# Side-chain chemistry at a nanobody–glutaredoxin interface

How does a binder grip a surface that mixes exposed hydrophobic side chains, charged helical residues and open backbone groups? This site on a bacterial glutaredoxin presents all three, and each needs a suitable partner when binding displaces its water.

Target sequence: MDDAPGDAVPVVMYATGGCVFCLLARRLLKKKGVAFQEIRVDRDPEQWDVMEARSGRHTVPQVFAGERHLGGYSDLAALDRAGELDAALGLSRPGG

Starting nanobody (VHH): QVQLVESGGGLVQPGGSLRLSCAASGFILSDHRNTWVRQAPGKGPEWIADISGGSTRYRDDSTKGRFTISRDNAKNTLYLQMTSLKPEDTALYYCTAISPPGDNDYEIKRYRGPGTQVTVSS

The predicted pose of the binder on its target:
Amino acid sequence: MDDAPGDAVPVVMYATGGCVFCLLARRLLKKKGVAFQEIRVDRDPEQWDVMEARSGRHTVPQVFAGERHLGGYSDLAALDRAGELDAALGLSRPGG
Amino acid sequence: QVQLVESGGGLVQPGGSLRLSCAASGFILSDHRNTWVRQAPGKGPEWIADISGGSTRYRDDSTKGRFTISRDNAKNTLYLQMTSLKPEDTALYYCTAISPPGDNDYEIKRYRGPGTQVTVSS
């Protein structure tokens, strides 16, 4: 899988449908143009335990790029403000 | 300090009954979606039942026929009454509570207790 278009890293977000930070995290990932899988813990409650084991966290949203835990919305926003989110998502930095 | 503490597990013969309790402190249980989950060694977690407001849900009809979830709001305690127990019910049983967002809390939090062991064998 080293030849994936754009060198994209698989991105997964654990979320509910209506939580505010879930909406903001979803919008941020879409703005970056990253394809991501959303796992709805409100529709599949067993995924809460999976998420907690992977992240050590007890809240949604939680975002992963490959095996790397990026955190919740506040963590993503901090990475983005620091100019580090694109690299963490496996994106090339155009013109940057 | 937020805490969930389960009790009432133990060793029981097939066909027996147990009532599990989950005492909550530091928050109001009835403001949350309260869930019983079990996990046997080497297996993934298995959702059993939940209660939210006055409504209950069960994994399937077989579970509903043997297990009953309930809550005593005055004692801030969740219960799981189990009957007709089988060896396949052997697992660590734990409760969870999922809070809605507060005025200053835009994320959804889940609280989980350490669990109580149920062992069904002759």
């Amino acid at each position: 899988m080293d030849d994936a278009p754009g060198d994209a890293v698989p991105v997964v977000m654990y979320a509910t449908g209506g939580c505010v930070f879930c909406l903001l995290a979803r919008r941020l990932l879409k703005k970056k143009g990253v394809a991501f899988q959303e796992i709805r813990v409100d529709r599949d409650p067993e995924q809460w335990d999976v998420m907690e084991a992977r992240s050590g966290r007890h809240t949604v949203p939680q975002v992963f790029a490959g095996e790397r835990h990026l955190g919740g919305y506040s963590d993503l926003a901090a990475l983005d403000r620091a100019g580090e989110l694109d690299a963490a998502l496996g994106l090339s930095r155009p013109g940057g | 300090q937020v805490q969930l503490v389960e009790s009432g597990g133990g060793l029981v013969q097939p066909g027996g009954s147990l009532r599990l309790s989950c005492a909550a402190s530091g928050f109001i249980l009835s403001d949350h979606r309260n869930t019983w989950v079990r996990q046997a060694p080497g297996k993934g977690p298995e959702w059993i039942a939940d209660i939210s407001g006055g409504s209950t849900r069960y994994r399937d009809d077989s579970t509903k026929g043997r297990f009953t979830i309930s809550r005593d709001n005055a004692k801030n305690t969740l219960y799981l009454q189990m009957t007709s127990l089988k060896p396949e019910d052997t697992a660590l049983y734990y409760c969870t509570a999922i809070s809605p967002p507060g005025d200053n809390d835009y994320e959804i939090k889940r609280y989980r207790g350490p669990g109580t062991q149920v062992t069904v064998s002759s």

Numbering runs sequentially along each chain, without an antibody scheme. All structures here are computational predictions, and all outcomes come from scoring their interfaces rather than from measurement. Each mutant is built on, and compared with, the reference, meaning the best design so far. Edits are always in the binder.

## p.Tyr106Asn, p.Ile108Ala and p.Arg110Lys

All three edits fall in CDR3. Tyr106 rests against target Val20 and Phe21, and Ile108 against target Cys19, Trp48 and Val60. Arg110 lies on target Trp48 and forms salt bridges with Asp49 and Glu52.

The mutant is far inferior by the score and has no reliably predicted pose. Lost packing is a plausible cause, but the edits cannot be judged separately.

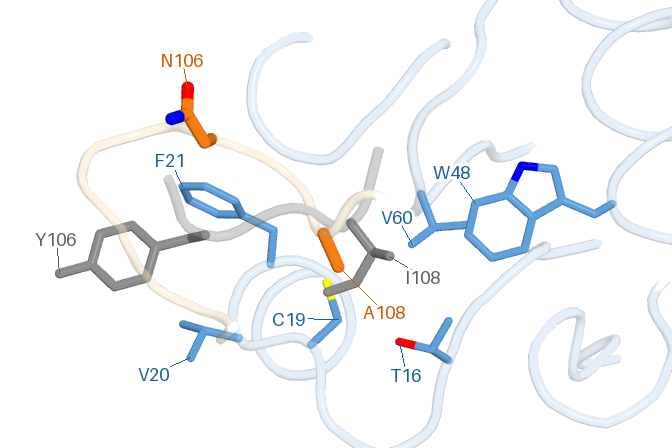
Edits p.Ile108Ala and p.Tyr106Asn, with old side chains gray and new ones orange, near target Cys19, Val20, Phe21 and Val60 in blue. Each close-up shows one of several predicted models, with close polar atoms joined by dashes; some don't hold up in repeat predictions, and the text doesn't count them.

## p.Tyr106Ile

Besides packing on target Val20 and Phe21, binder Tyr106 shares a backbone hydrogen bond with Phe21. With isoleucine here, the design is inferior by the score. Its placement is uncertain; branching close to the backbone may hinder the loop's approach.

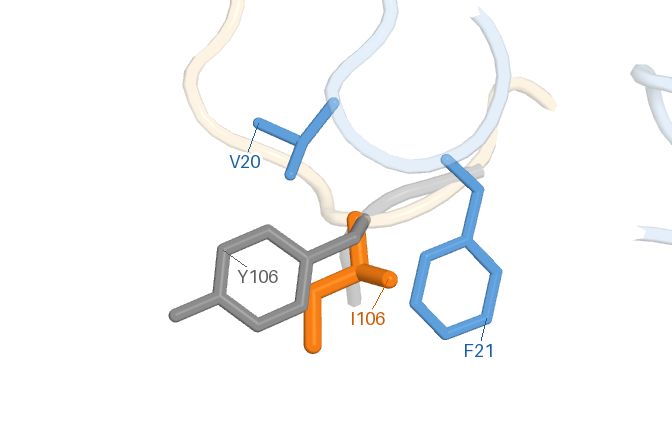
Edit p.Tyr106Ile beside target Val20 and Phe21.

## p.Tyr106Gly

This edit removes the side chain that lies against target Val20 and Phe21. By the score, the mutant is far superior, and it becomes the reference.

Gly106 keeps the backbone hydrogen bond to target Phe21, while binder Ile108 gains contact with target Thr16. Glycine's small size and conformational freedom probably let the loop settle more comfortably.

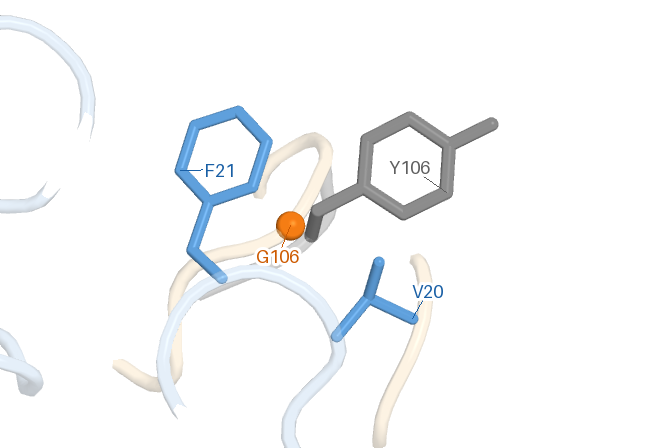
Edit p.Tyr106Gly beside target Val20 and Phe21.

## p.Arg33Glu, p.Ser99Gly and p.Lys109Ile

Arg33 in CDR1 and Ser99 in CDR3 have no steady target partner, while Lys109 in CDR3 touches target Thr59. The combination is superior by the score, and all three edits carry forward.

Ile109 covers target His58 as well as Thr59, Glu33 grazes target Asp42 and Arg43, and Gly99 makes no lasting contact. The framework shifts too: binder Val37 and Pro45 meet target Pro45, and binder Trp47 trades target Glu46 for Arg43. Binder Pro45 leaves target Asp49. Broader packing at 109 may help, though no single edit can take the credit.

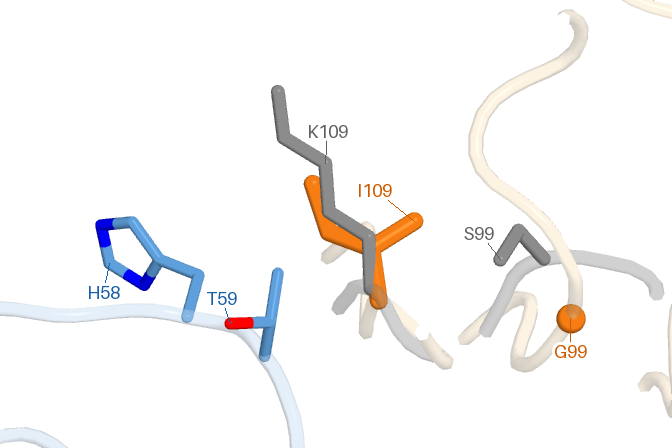
Edits p.Lys109Ile and p.Ser99Gly, with target His58 and Thr59.

## p.Glu33Lys, p.Gly106Gln and p.Ile109Ser

Glu33 brushes target Asp42 and Arg43, Gly106 bonds to the backbone of target Phe21, and Ile109 covers target His58 and Thr59. This mutant scores as inferior.

Lys33 forms a salt bridge with target Asp42 but sits near the positive Arg43. Gln106 keeps the backbone bond and adds packing on target Phe21. Ser109 only skims the surface, and binder Arg110 loses its backbone bond to target His58. Together, repulsion and lost contacts may outweigh the additions.

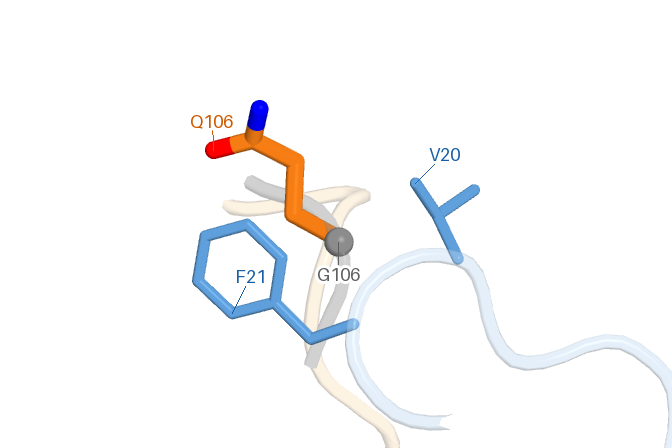
Edit p.Gly106Gln beside target Val20 and Phe21.

## p.Asp105Pro

Asp105 in CDR3 makes only glancing contact with target Phe21. The proline mutant is inferior by the score. Pro105 has no steady target contact, so the cost may come from its ring restricting the backbone next to Gly106.

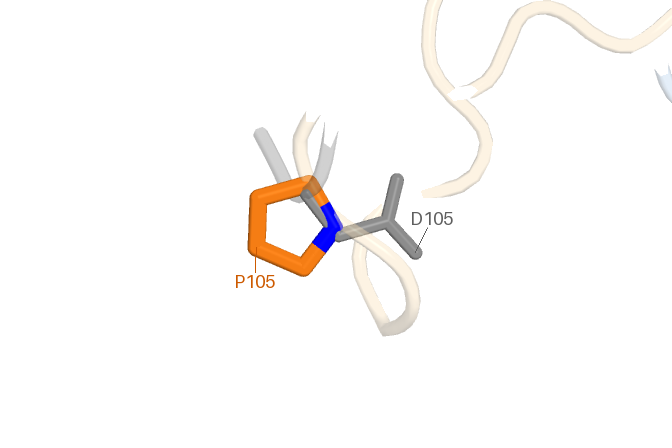
Edit p.Asp105Pro, with no target residue close enough to draw.

## p.Arg110Ala

Arg110 lies on target Trp48, pairs with Asp49 and Glu52, and bonds to the backbone of His58. Trimming it to alanine gives a design far inferior by the score. No dependable pose emerges, presumably because a methyl group supplies neither the reach nor the charge for this acidic patch.

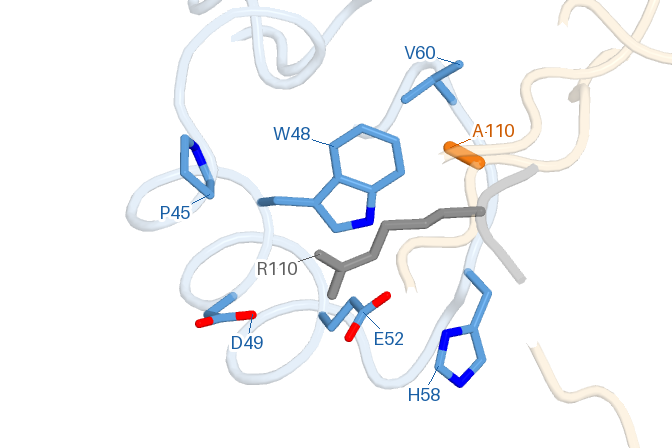
Edit p.Arg110Ala near target Trp48, Asp49, Glu52 and His58.

## p.Ile108Phe

Ile108 nestles against target Cys19 and Val60 and shares a backbone bond with Val60. By the score, phenylalanine is far inferior.

Phe108 keeps that bond but packs on target Gly18 and Cys19. Binder Arg110 loses its links to target Glu52 and His58, and binder Asp50 loses a salt bridge to target Arg43. New contacts, from Ile98 to target Asp42 and from Arg110 to the backbone of target Pro45, do not compensate. The ring is probably too bulky and shifts the interface.

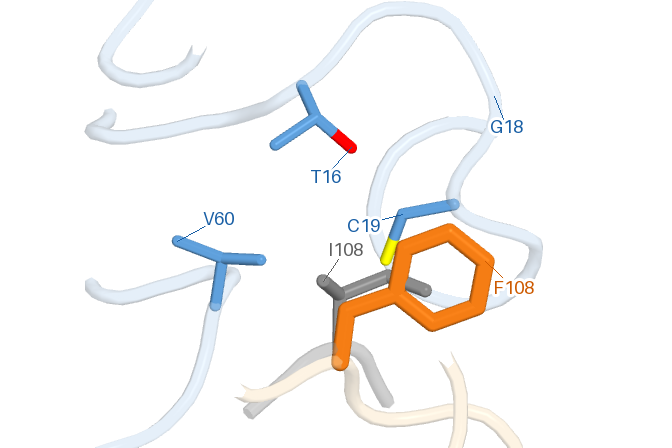
Edit p.Ile108Phe among target Thr16, Gly18, Cys19 and Val60.

## p.Glu33Trp, p.Ile98Met and p.Ile108Glu

Glu33 lightly touches target Asp42 and Arg43, Ile98 in CDR3 leans on target Trp48, and Ile108 meets target Cys19 and Val60. The mutant is far inferior by the score and cannot be placed with confidence. A charge in the nonpolar site at 108 is one suspect, although the other edits may contribute.

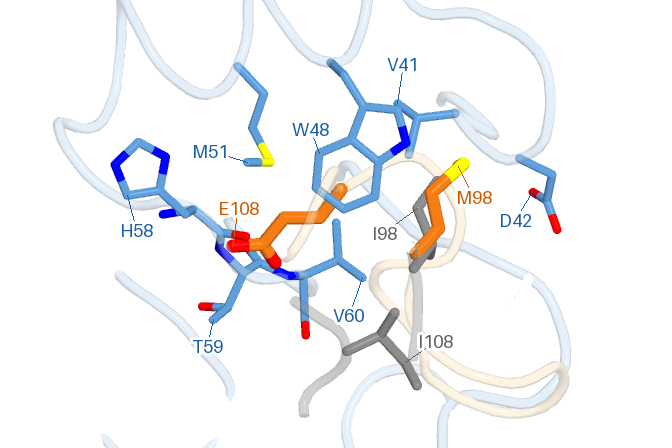
Edits p.Ile108Glu and p.Ile98Met, laid onto the reference pose, near target Trp48, Thr59 and Val60.

## p.Asp105Tyr

Tyrosine replaces the aspartate that just reaches target Phe21. The mutant is comparable by the score, and the reference stays. Tyr105 finds no steady partner, suggesting that the charge here matters little and that proline's cost lies in the backbone.

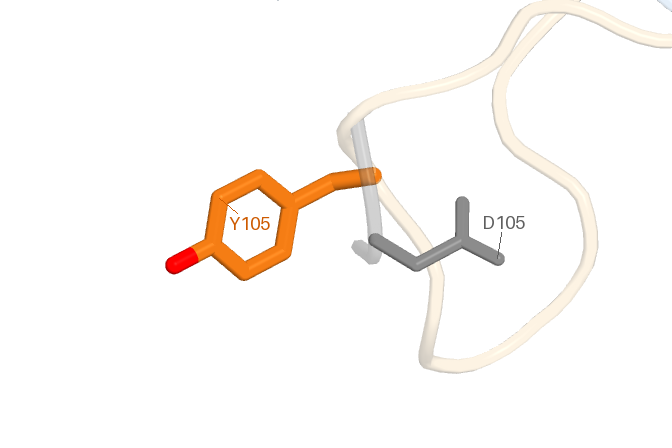
Edit p.Asp105Tyr, with no target residue within drawing range.

## p.Arg110Leu

Leucine replaces the arginine that spans target Trp48, Asp49 and Glu52. The result is far inferior by the score, with no trustworthy pose. Leucine offers hydrophobic bulk but no salt bridges, so this result and the alanine one suggest a need for arginine's length and charge.

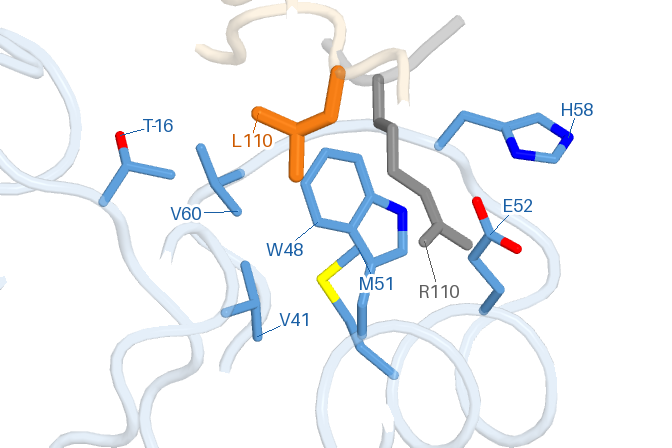
Edit p.Arg110Leu near target Trp48, Met51, Glu52 and His58.

## p.Gly106Tyr

Gly106 holds target Phe21 through the backbone alone, and this edit restores the starting residue. By the score, the mutant is inferior. Tyr106 keeps the bond and again lies against target Val20 and Phe21. The added contact apparently does not repay the cost of accommodating a side chain.

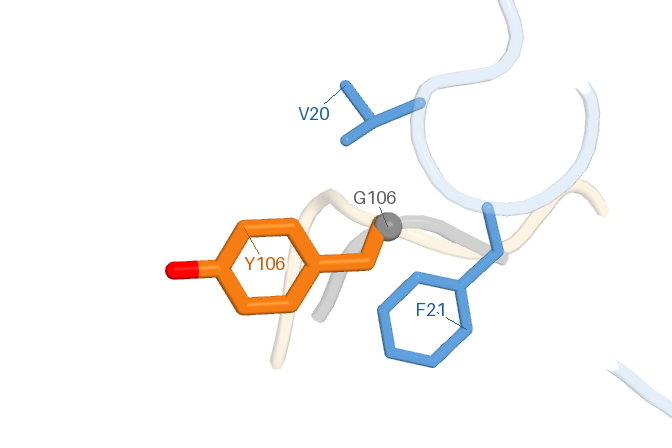
Edit p.Gly106Tyr beside target Val20 and Phe21.

## p.Glu107Asp

Glu107 in CDR3 rests against target Phe21 and Thr59; aspartate keeps its charge but is one methylene shorter. This mutant is far inferior by the score, and its pose is unresolved. Glutamate's length probably permits packing while keeping the carboxylate in a tolerable place.

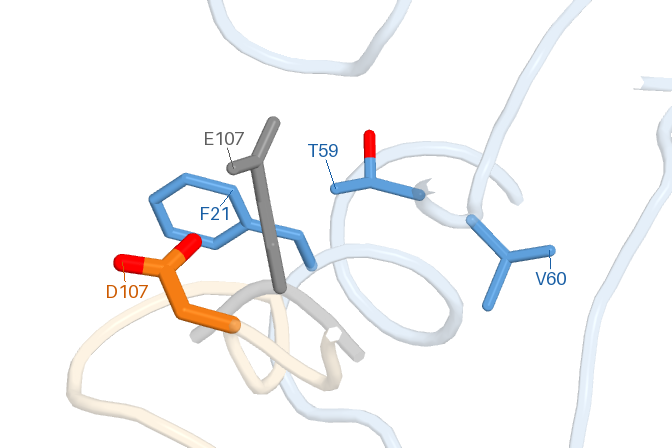
Edit p.Glu107Asp, laid onto the reference pose, near target Phe21, Thr59 and Val60.

## p.Gly106Trp

The largest side chain replaces the glycine bonded to target Phe21. The score places this mutant as far inferior. Trp106 retains the backbone bond and contacts target Val20 and Phe21, as tyrosine does. Its greater penalty is consistent with crowding.

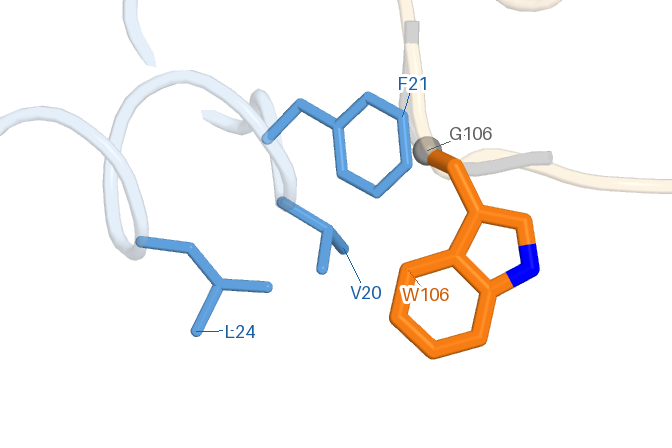
Edit p.Gly106Trp beside target Val20, Phe21 and Leu24.

## p.Ile108Glu

Glutamate, now as a lone edit, replaces the isoleucine against target Cys19 and Val60. It is far inferior by the score.

Glu108 still touches target Cys19 and bonds to Val60's backbone, but no longer packs on Val60. Binder Glu107 gains a hydrogen bond to target Thr59, while Arg110 loses its bond to target His58 and framework Arg112 its salt bridge to target Asp49. Stripping water from a carboxylate in this nonpolar site is probably costly.

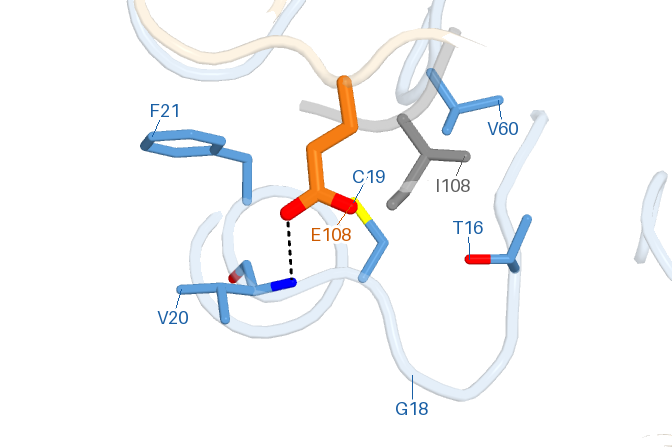
Edit p.Ile108Glu among target Thr16, Gly18, Cys19 and Val60.

## p.His32Tyr

His32 in CDR1 has no steady contact with the target. The tyrosine mutant is superior by the score and becomes the reference. Tyr32 has no steady contact either, so the contacts do not explain the gain.

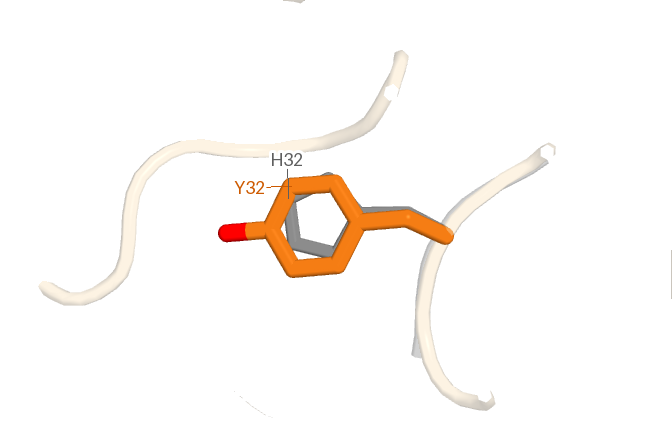
Edit p.His32Tyr, with no target residue near enough to show.

## The resulting design

The best design overall carries p.His32Tyr, p.Arg33Glu, p.Ser99Gly, p.Tyr106Gly and p.Lys109Ile. It is far superior to the start by the score, and its interface is confidently predicted.

Final sequence: QVQLVESGGGLVQPGGSLRLSCAASGFILSDYENTWVRQAPGKGPEWIADISGGSTRYRDDSTKGRFTISRDNAKNTLYLQMTSLKPEDTALYYCTAIGPPGDNDGEIIRYRGPGTQVTVSS

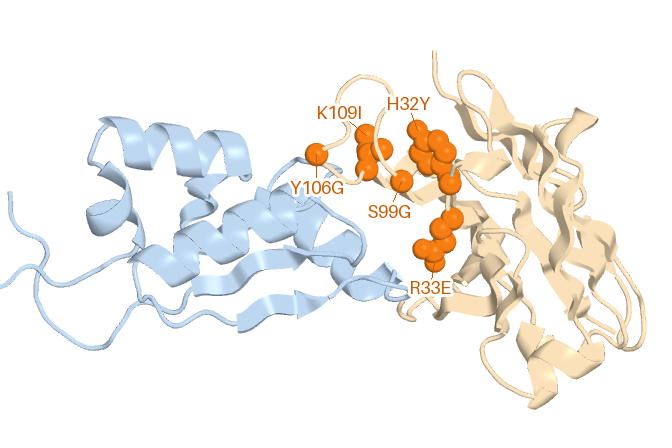
The whole final complex, with the target pale blue, the binder pale orange and side chains that differ from the start as orange spheres.

## What this target wants from a binder

The predictions favor a CDR3 whose residues 106, 108 and 110 hydrogen-bond to the target backbone, at Val20 and Phe21, at Val60 and at His58 respectively. Along this stretch they prefer glycine at 106, glutamate's reach at 107, a medium aliphatic side chain such as isoleucine at 108, and arginine at 110 to span target Trp48, Asp49 and Glu52. Isoleucine appears to suit 109, though it is never tested alone, and tyrosine is favored at 32.

In the modelled complex, binder Ile98 adds packing on target Trp48, and framework residues surround target Pro45. Binder Asp50 and Arg112 pair with target Arg43 and Asp49 respectively.

The predictions disfavor proline at 105, bulk at 106, shortening at 107, a large ring or negative charge at 108, and short, uncharged side chains at 110.